# Nanobody design against a Streptomyces pyridoxamine 5'-phosphate oxidase family protein

The target was a pyridoxamine 5'-phosphate oxidase family protein from an unclassified Streptomyces, possibly a single domain of it.

Target sequence: MSRATVELPAGTRAFLTSPRTATLTTLRPDGTPHVTPVHFTFDATTGLVRVTTRAAARKARNVSAGGPAARVALCQADGFRWVTLEGRAAVTDDPACLAEAVRRYTARYRTAPPTPLDLVVVEIAVDRVLSLNL

Starting nanobody, numbered sequentially along the chain: QVQLVESGGGLVQAGGSLRLSCAASGITLSTNNAGWYRQAPGKERELVAGIFPSGALIYYADSVKGRFTISRDNAKNTVYLQMNSLKPEDTAVYYCAARERGKLGSIYWGQGTQVTVSS

The two are predicted to dock like this:
């Protein structure tokens, strides 16, 4: 049996369910940061963040190039309230994982995400949480 | 050696229907992503419909939802686009496309089939 979740206070969990944009930071192969706004979902049961994107997107390529040690950070902010979720990330195109990501995205943002033929999901196993004013 | 061969295009009056077929060889459509793009004169190629393995996802562009249906016949390694309630703005060259999973940026294209919808 392994621990599958990071325990979050109720206020933090509630903040993460609102349909806001976050920033995702990934590292390029040369170690420099790449930061872009993303839509995401967070599954408090498993501690998993999902970000849908295209296979060729810089964020996906950065995670793939980092291999099993790739770490990323996702920050959602609203004024002085913010949370950063950090963890190891991987890119998947497994059909079941794609379907789950699309389902969760649609529930959070009330519209389907862009779904090109080269759709992939960046999955982040959250292992560190930083927050303020939540 | 991947080949995607489209058929079923043609001229049809507005409100009519067409069914496009795409027979594939060198790639198995049931285990890879497949779909239909279209390109109208002077416009960029756009994804119209996509079908992902095991029926896990089916995608439609907003402009065709409710009118077009994508489907797959695994035994024939063929993907279809049923186009109903056609409008003049659906006039385009329609391309079958397939994406092998696990390869960045690799999409295979058919030759295209013309669909013309007259008013």
């Amino acid at each position: 049996m392994s621990r599958a979740t990071v325990e979050l206070p109720a206020g933090t969990r509630a903040f993460l369910t609102s349909p806001r944009t976050a920033t995702l930071t990934t590292l390029r192969p040369d170690g420099t940061p790449h930061v872009t706004p993303v839509h995401f979902t967070f599954d408090a049961t498993t501690g998993l963040v999902r970000v849908t994107t295209r296979a060729a997107a810089r964020k996906a390529r950065n995670v793939s190039a980092g291999g099993p040690a790739a770490r990323v950070a996702l920050c959602q902010a609203d004024g002085f309230r913010w949370v950063t979720l950090e963890g190891r990330a991987a890119v998947t195109d497994d059909p079941a994982c794609l379907a789950e990501a699309v389902r969760r995205y649609t529930a959070r943002y009330r519209t389907a995400p862009p779904t090109p033929l080269d759709l992939v999901v960046v999955e982040i196993a959250v292992d560190r949480v930083l927050s303020l004013n939540l | 050696q991947v080949q995607l061969v489209e058929s079923g295009g043609g001229l049809v009056q507005a409100g009519g229907s067409l069914r496009l077929s795409c027979a594939a060889s060198g790639i198995t459509l049931s285990t890879n992503n497949a779909g239909w793009y279209r390109q109208a004169p002077g416009k960029e190629r756009e994804l119209v419909a996509g079908i992902f393995p095991s029926g896990a996802l089916i995608y439609y562009a907003d402009s065709v939802k409710g009118r077009f249906t994508i489907s797959r016949d695994n035994a024939k390694n063929t993907v279809y686009l049923q186009m109903n309630s056609l409008k003049p703005e659906d006039t385009a060259v329609y391309y079958c496309a397939a994406r092998e999973r696990g390869k960045l940026g690799s999409i295979y294209w058919g030759q295209g089939t013309q669909v013309t919808v007259s008013s």

All structures and binding effects here were predicted by computer, and experiments might show something different.

## Step 1: Arg99 to Lys

Arg99, in the binder's CDR3, rested against the target's loop residues Leu117 and Asp118. With Lys in its place the modelled interface improved, and the variant became the baseline. Lys kept both contacts and the positive charge. Its slimmer tip may have fitted more easily, though the contacts did not explain the gain.

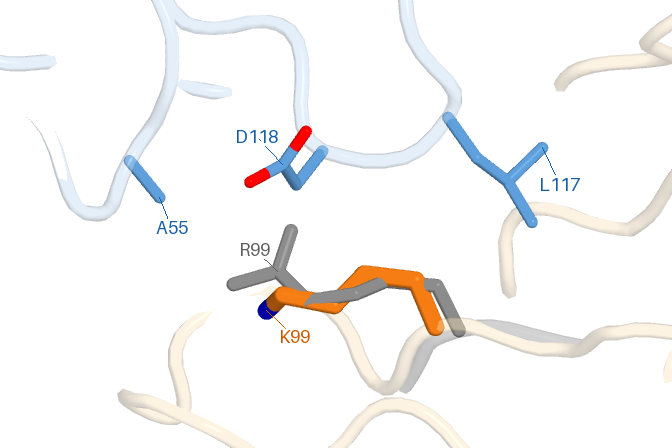
Arg99 to Lys beside target Ala55, Leu117 and Asp118, with the old side chain gray, the new one orange and target residues blue. Dashes in these pictures mark polar contacts in a single prediction; a bond that most other predictions lack is treated as absent in the text.

## Step 2: Leu57 to Phe, Ala98 to Lys

Leu57 in CDR2 contacted Val102 on a target helix, while Ala98 in CDR3 only grazed target Leu117. The pair was predicted to be strongly deleterious and was dropped. Phe reached target Leu98 and Ala99 as well as Val102, and Lys stayed marginal. However, binder Phe52 lost target Thr115, and binder Arg101 stopped packing against target Asp93. Either larger side chain could have displaced its neighbors.

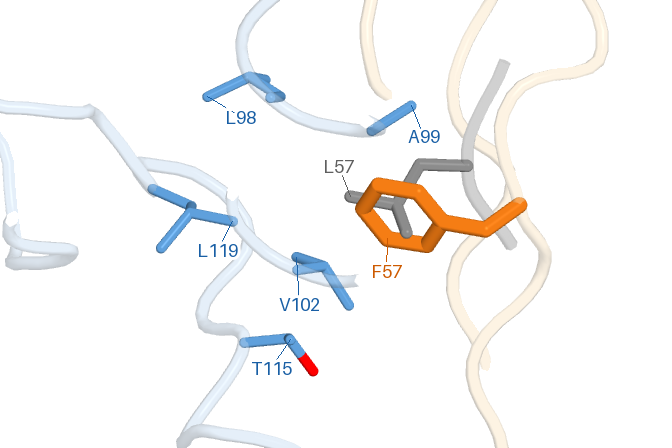
Leu57 to Phe near target Leu98, Ala99 and Val102.

## Step 3: Asn33 to Glu

Asn33 in CDR1 lay against target Leu117 and hydrogen-bonded to its backbone. The variant was predicted to bind far worse and was discarded. It could not be placed reliably on the target. Glu is longer and lacks an amide hydrogen to donate, so it probably could not reproduce the bond.

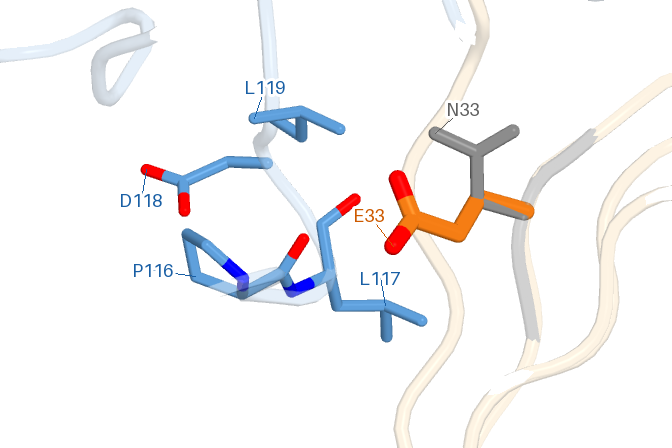
Asn33 to Glu, overlaid on the baseline pose, near target Pro116, Leu117 and Asp118.

## Step 4: Asn33 to Tyr, Arg101 to Lys

The Asn33 substitution was paired with one at CDR3's Arg101, which contacted target Pro95 and held target Asp93 through packing, a salt bridge and a backbone hydrogen bond. The modelled interface deteriorated sharply, so the baseline stood.

Tyr left Leu117 for target Leu98 and Asp93, bonding to the latter's backbone, and Lys101 kept only Pro95. Binder Lys99 also left Leu117 and formed a salt bridge with Asp93, while binder Leu104 gained target Val91 and Asp93. These new contacts apparently could not replace the original anchors.

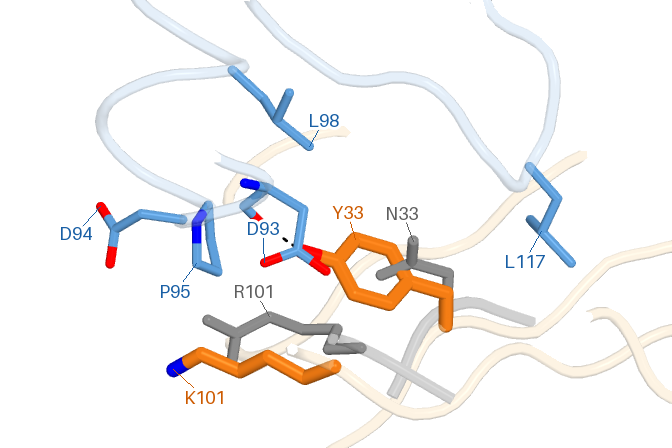
Asn33 to Tyr and Arg101 to Lys among target Asp93, Pro95, Leu98 and Leu117.

## Step 5: Gly50 to Asp, Arg101 to Leu

Gly50 in CDR2 brushed target Leu117, and Arg101 supplied the salt bridge to target Asp93. Predicted binding was much worse, and neither substitution was kept. No dependable pose emerged. Leu cannot form a salt bridge, and Asp would have put a charge beside a hydrophobic residue; either could have been responsible.

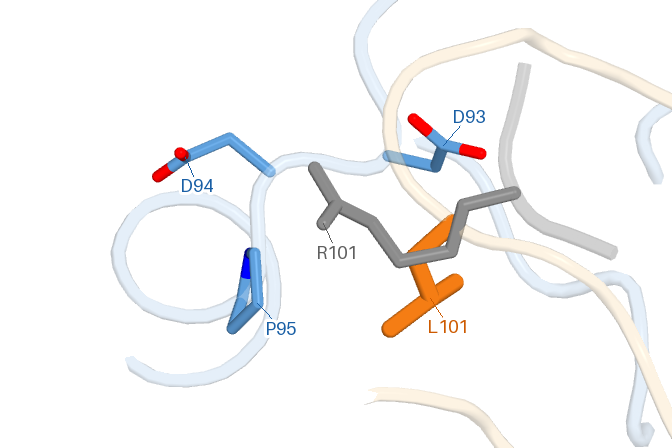
Arg101 to Leu near target Asp93, Asp94 and Pro95.

## Step 6: Phe52 to Arg, Arg101 to Gln

Phe52 in CDR2 covered target Leu98, Thr115 and Leu117, while Arg101 engaged Asp93 and Pro95. This combination was rejected, as it was predicted to be highly deleterious. Arg52 only skimmed the patch, and Gln101 retained just Pro95. Binder Pro53, Ala56 and Leu57 lost contacts with the target helix, although Leu104 gained target Val91. Charge at a largely nonpolar site and the missing salt bridge were both plausible causes.

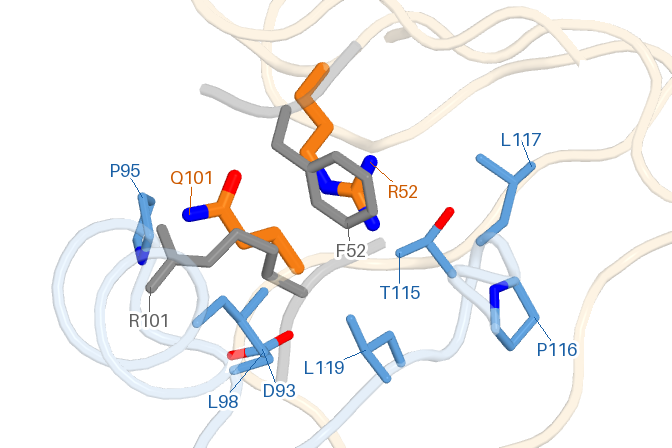
Phe52 to Arg and Arg101 to Gln near target Asp93, Pro95, Leu98 and Leu117.

## Step 7: Phe52 to Ile, Arg101 to Glu

The same two binder residues, facing the target's Leu117 patch and Asp93 respectively, received different replacements. The variant was predicted to bind far worse and was set aside. Its position on the target was uncertain. Glu may have repelled Asp93, and Ile, though hydrophobic, lacked Phe's broad, flat face.

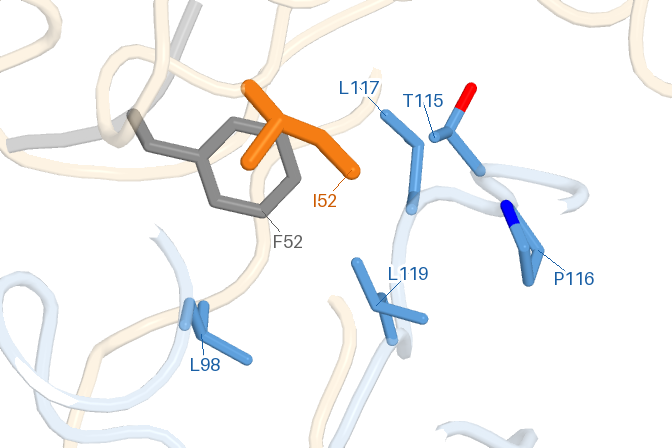
Phe52 to Ile near target Leu98, Thr115 and Leu117.

## Step 8: Lys103 to Leu, Leu104 to Ser

In CDR3, Lys103 had no consistent target contact, and Leu104 only grazed target Ala55. The modelled interface improved, and both substitutions entered the baseline. Leu103 settled against Val91 on a target strand and against Asp93, while Ser104 made no lasting contact. The pair probably helped by moving a hydrophobic side chain to where it could pack.

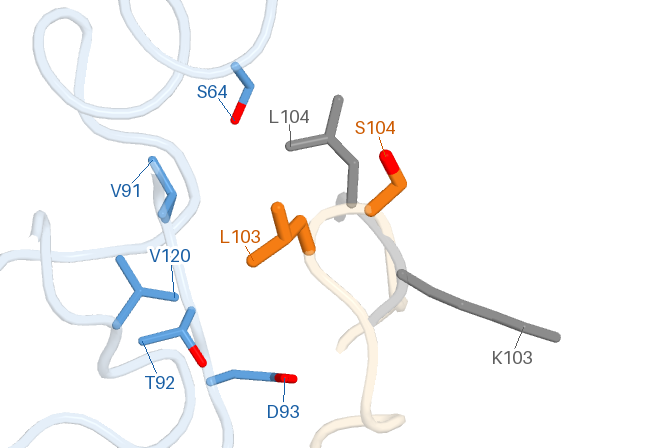
Lys103 to Leu and Leu104 to Ser near target Val91, Thr92 and Asp93, with the old binder overlaid on the new pose.

## Step 9: Pro53 to Ala, Ala56 to Leu

Both CDR2 residues sat against Pro95 at the start of the target helix. Replacing them was predicted to be beneficial, and this design became the baseline. Ala53 drew back from Pro95, but Leu56 covered both Pro95 and Ala96. Binder Leu57 traded target Thr115 for Leu98 and Ala99, and binder Leu103 lost target Asp93. Fuller nonpolar coverage of the helix was the likely benefit of the pair.

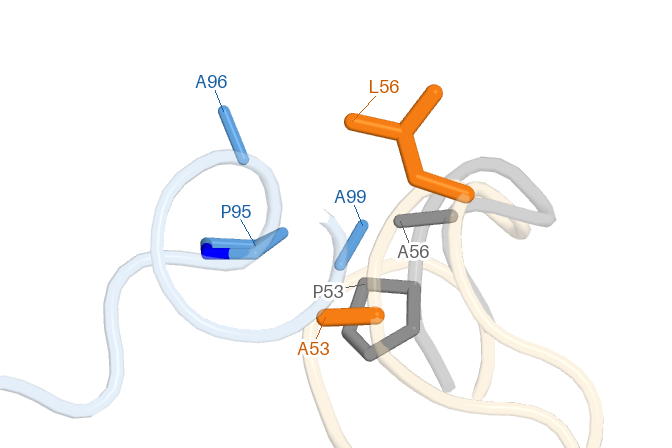
Ala56 to Leu and Pro53 to Ala beside target Pro95, Ala96 and Ala99.

## Step 10: Asn32 to Ser, Ser54 to Gly, Ser106 to Pro

Of these residues, one from each CDR, only Ser54 reached the target, lightly touching Pro95. The variant was predicted to bind better, and all three substitutions were carried forward. None of the new residues made a steady contact. Elsewhere, binder Arg101 regained its hydrogen bond to the target's Asp93 backbone, Leu103 added target Thr92 and Asp93, and framework Leu47 lost target Pro116. The effect was presumably indirect, perhaps through loop shape.

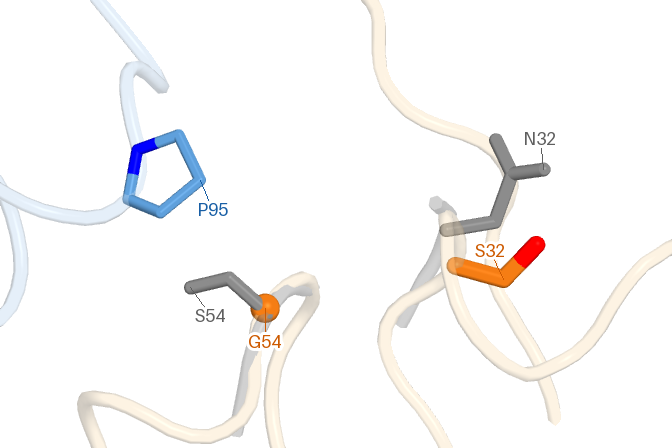
Ser54 to Gly and Asn32 to Ser, shown with target Pro95.

## Step 11: Ala34 to Thr

Ala34 in CDR1 made only glancing contact with target Leu117. The substitution was predicted to be neutral, and the baseline kept Ala. Thr was equally peripheral, which may explain the tolerance. Binder Arg101 lost its backbone bond to target Asp93 and binder Ile107 lost target Asp118, with little apparent cost.

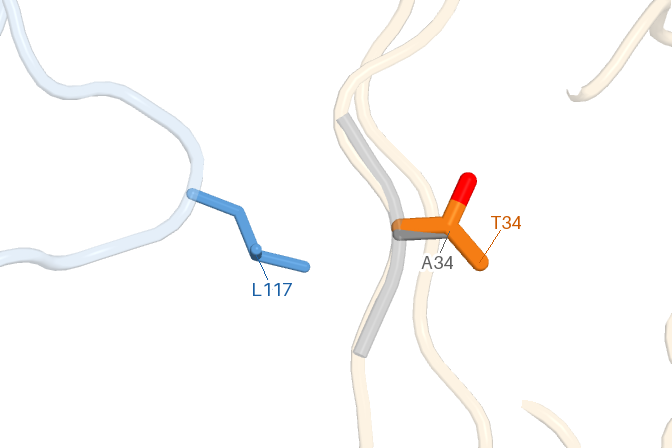
Ala34 to Thr beside target Leu117.

## Step 12: Gly35 to Met, Leu56 to Tyr, Leu103 to Ser

Binder Gly35 grazed target Leu117, Leu56 covered Pro95 and Ala96, and Leu103 lay along Val91, Thr92 and Asp93. The modelled interface deteriorated severely, and the variant was abandoned. No trustworthy pose was found. Met or Tyr may have crowded the interface, and Ser was probably too small and polar to replace Leu.

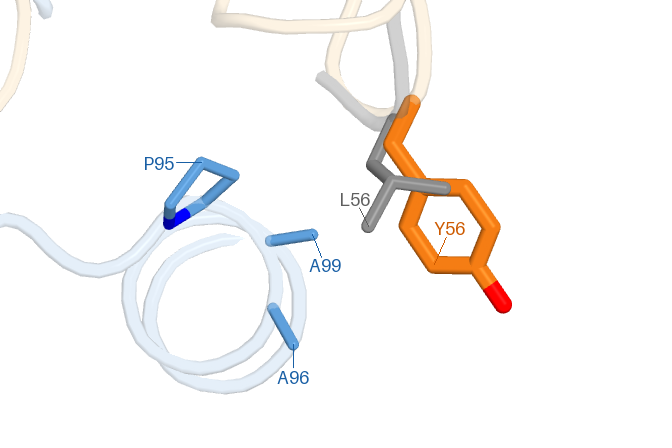
Leu56 to Tyr, overlaid on the baseline pose, near target Pro95, Ala96 and Ala99.

## Step 13: Phe52 to Trp, Leu57 to Thr, Leu103 to Glu

Binder Phe52 spanned target Leu98, Thr115 and Leu117; Leu57 met Leu98, Ala99 and Val102; and Leu103 covered Val91 through Asp93. Together the substitutions were predicted to be very deleterious, leaving the baseline unchanged. Trp lost Leu98, Thr scarcely reached the helix, and Glu left its patch, only brushing target Ala55. Arg101's backbone bond and Ile107's contact also disappeared. Thinner packing at all three sites probably contributed.

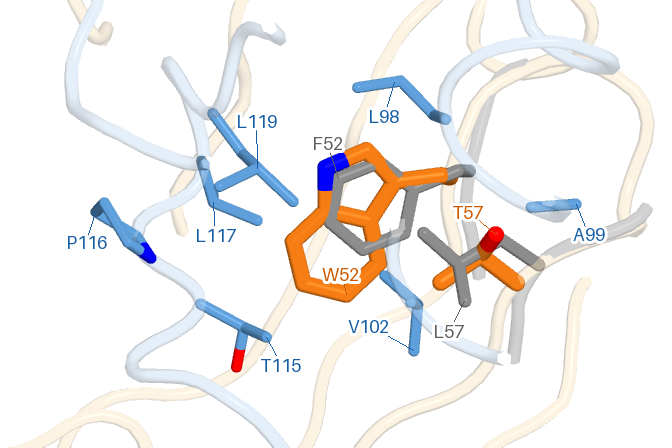
Phe52 to Trp and Leu57 to Thr near target Leu98, Ala99, Val102, Thr115 and Leu117.

## Step 14: Leu57 to Asp

Binder Leu57 lay against Leu98, Ala99 and Val102 on the target helix. With Asp there, the design was predicted to bind far worse, so Leu stayed. Asp made no stable contact, binder Phe52 lost target Leu98, and binder Leu56 slid from Pro95 and Ala96 to Val102. This lone substitution suggested that a carboxylate on the nonpolar helix face unsettled the surrounding CDR2 loop.

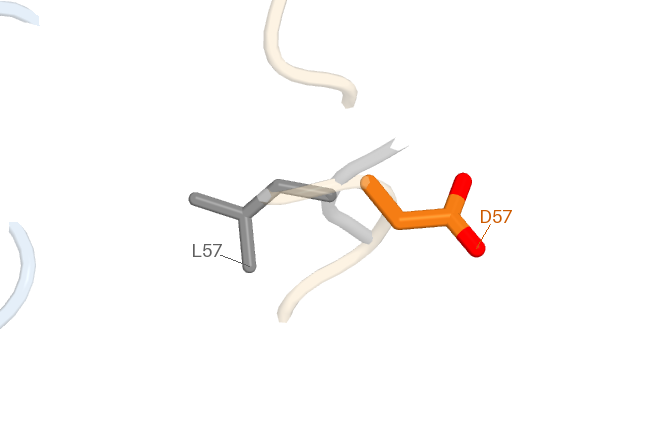
Leu57 to Asp, with the old binder overlaid on the new pose and no target residue near enough to draw.

## Step 15: Phe52 to His, Leu56 to Ile, Tyr59 to Leu

In CDR2, Phe52 contacted target Leu98, Thr115 and Leu117, Leu56 contacted Pro95 and Ala96, and Tyr59 contacted Thr115. The modelled interface deteriorated, and the baseline was retained. His exchanged Phe's packing for a hydrogen bond to the target's Pro116 backbone. Ile kept only Pro95, Leu59 still met Thr115, and binder Arg101 lost its backbone bond. The new bond seemingly did not compensate for the lost nonpolar contact.

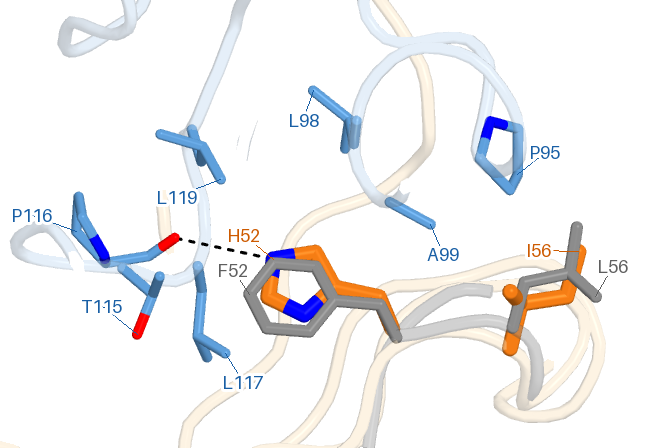
Phe52 to His and Leu56 to Ile near target Pro95, Leu98, Pro116 and Leu117.

## The final design

The best design came from step 10 and included the substitutions of steps 1, 8 and 9. It was predicted to bind far better than the starting nanobody, with a confidently modelled interface.

Final sequence: QVQLVESGGGLVQAGGSLRLSCAASGITLSTSNAGWYRQAPGKERELVAGIFAGGLLIYYADSVKGRFTISRDNAKNTVYLQMNSLKPEDTAVYYCAAKERGLSGPIYWGQGTQVTVSS

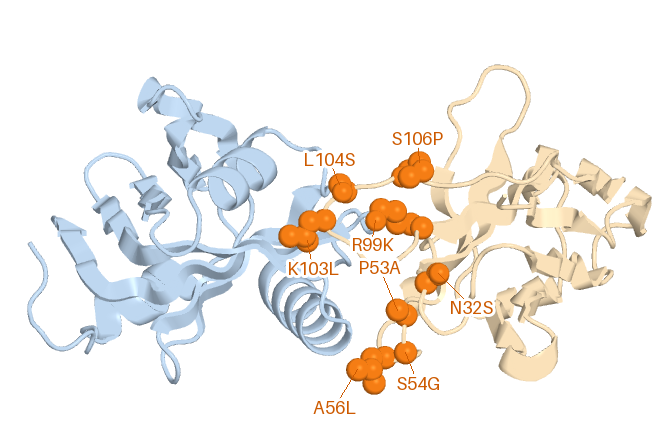
The final complex, with the target pale blue, the binder pale orange and side chains that differ from the start as orange spheres.

## What the predictions favored

At target Leu117, the predictions favored a surround of binder Tyr37, Leu47, Phe52 and Lys99, with the short amide of Asn33 bonding to the backbone. Tyr59 and Ile107 flanked this site at target Thr115 and Asp118. Along the target helix from Pro95 to Val102, medium-sized hydrophobic side chains fared best, namely Leu56 and Leu57. At target Asp93, the preferred arrangement was a salt bridge from Arg101 and a backbone hydrogen bond from Gly102, with Leu103 covering the adjacent strand.

The clearest things to avoid were acidic residues at binder positions 33 and 57, each tested alone. Every variant that replaced Phe52 or Arg101, or put a polar residue in place of Leu103, was also predicted to bind worse, as were those enlarging Gly35, Gly50 or Ala98. Those always carried other substitutions, so the individual costs remained uncertain.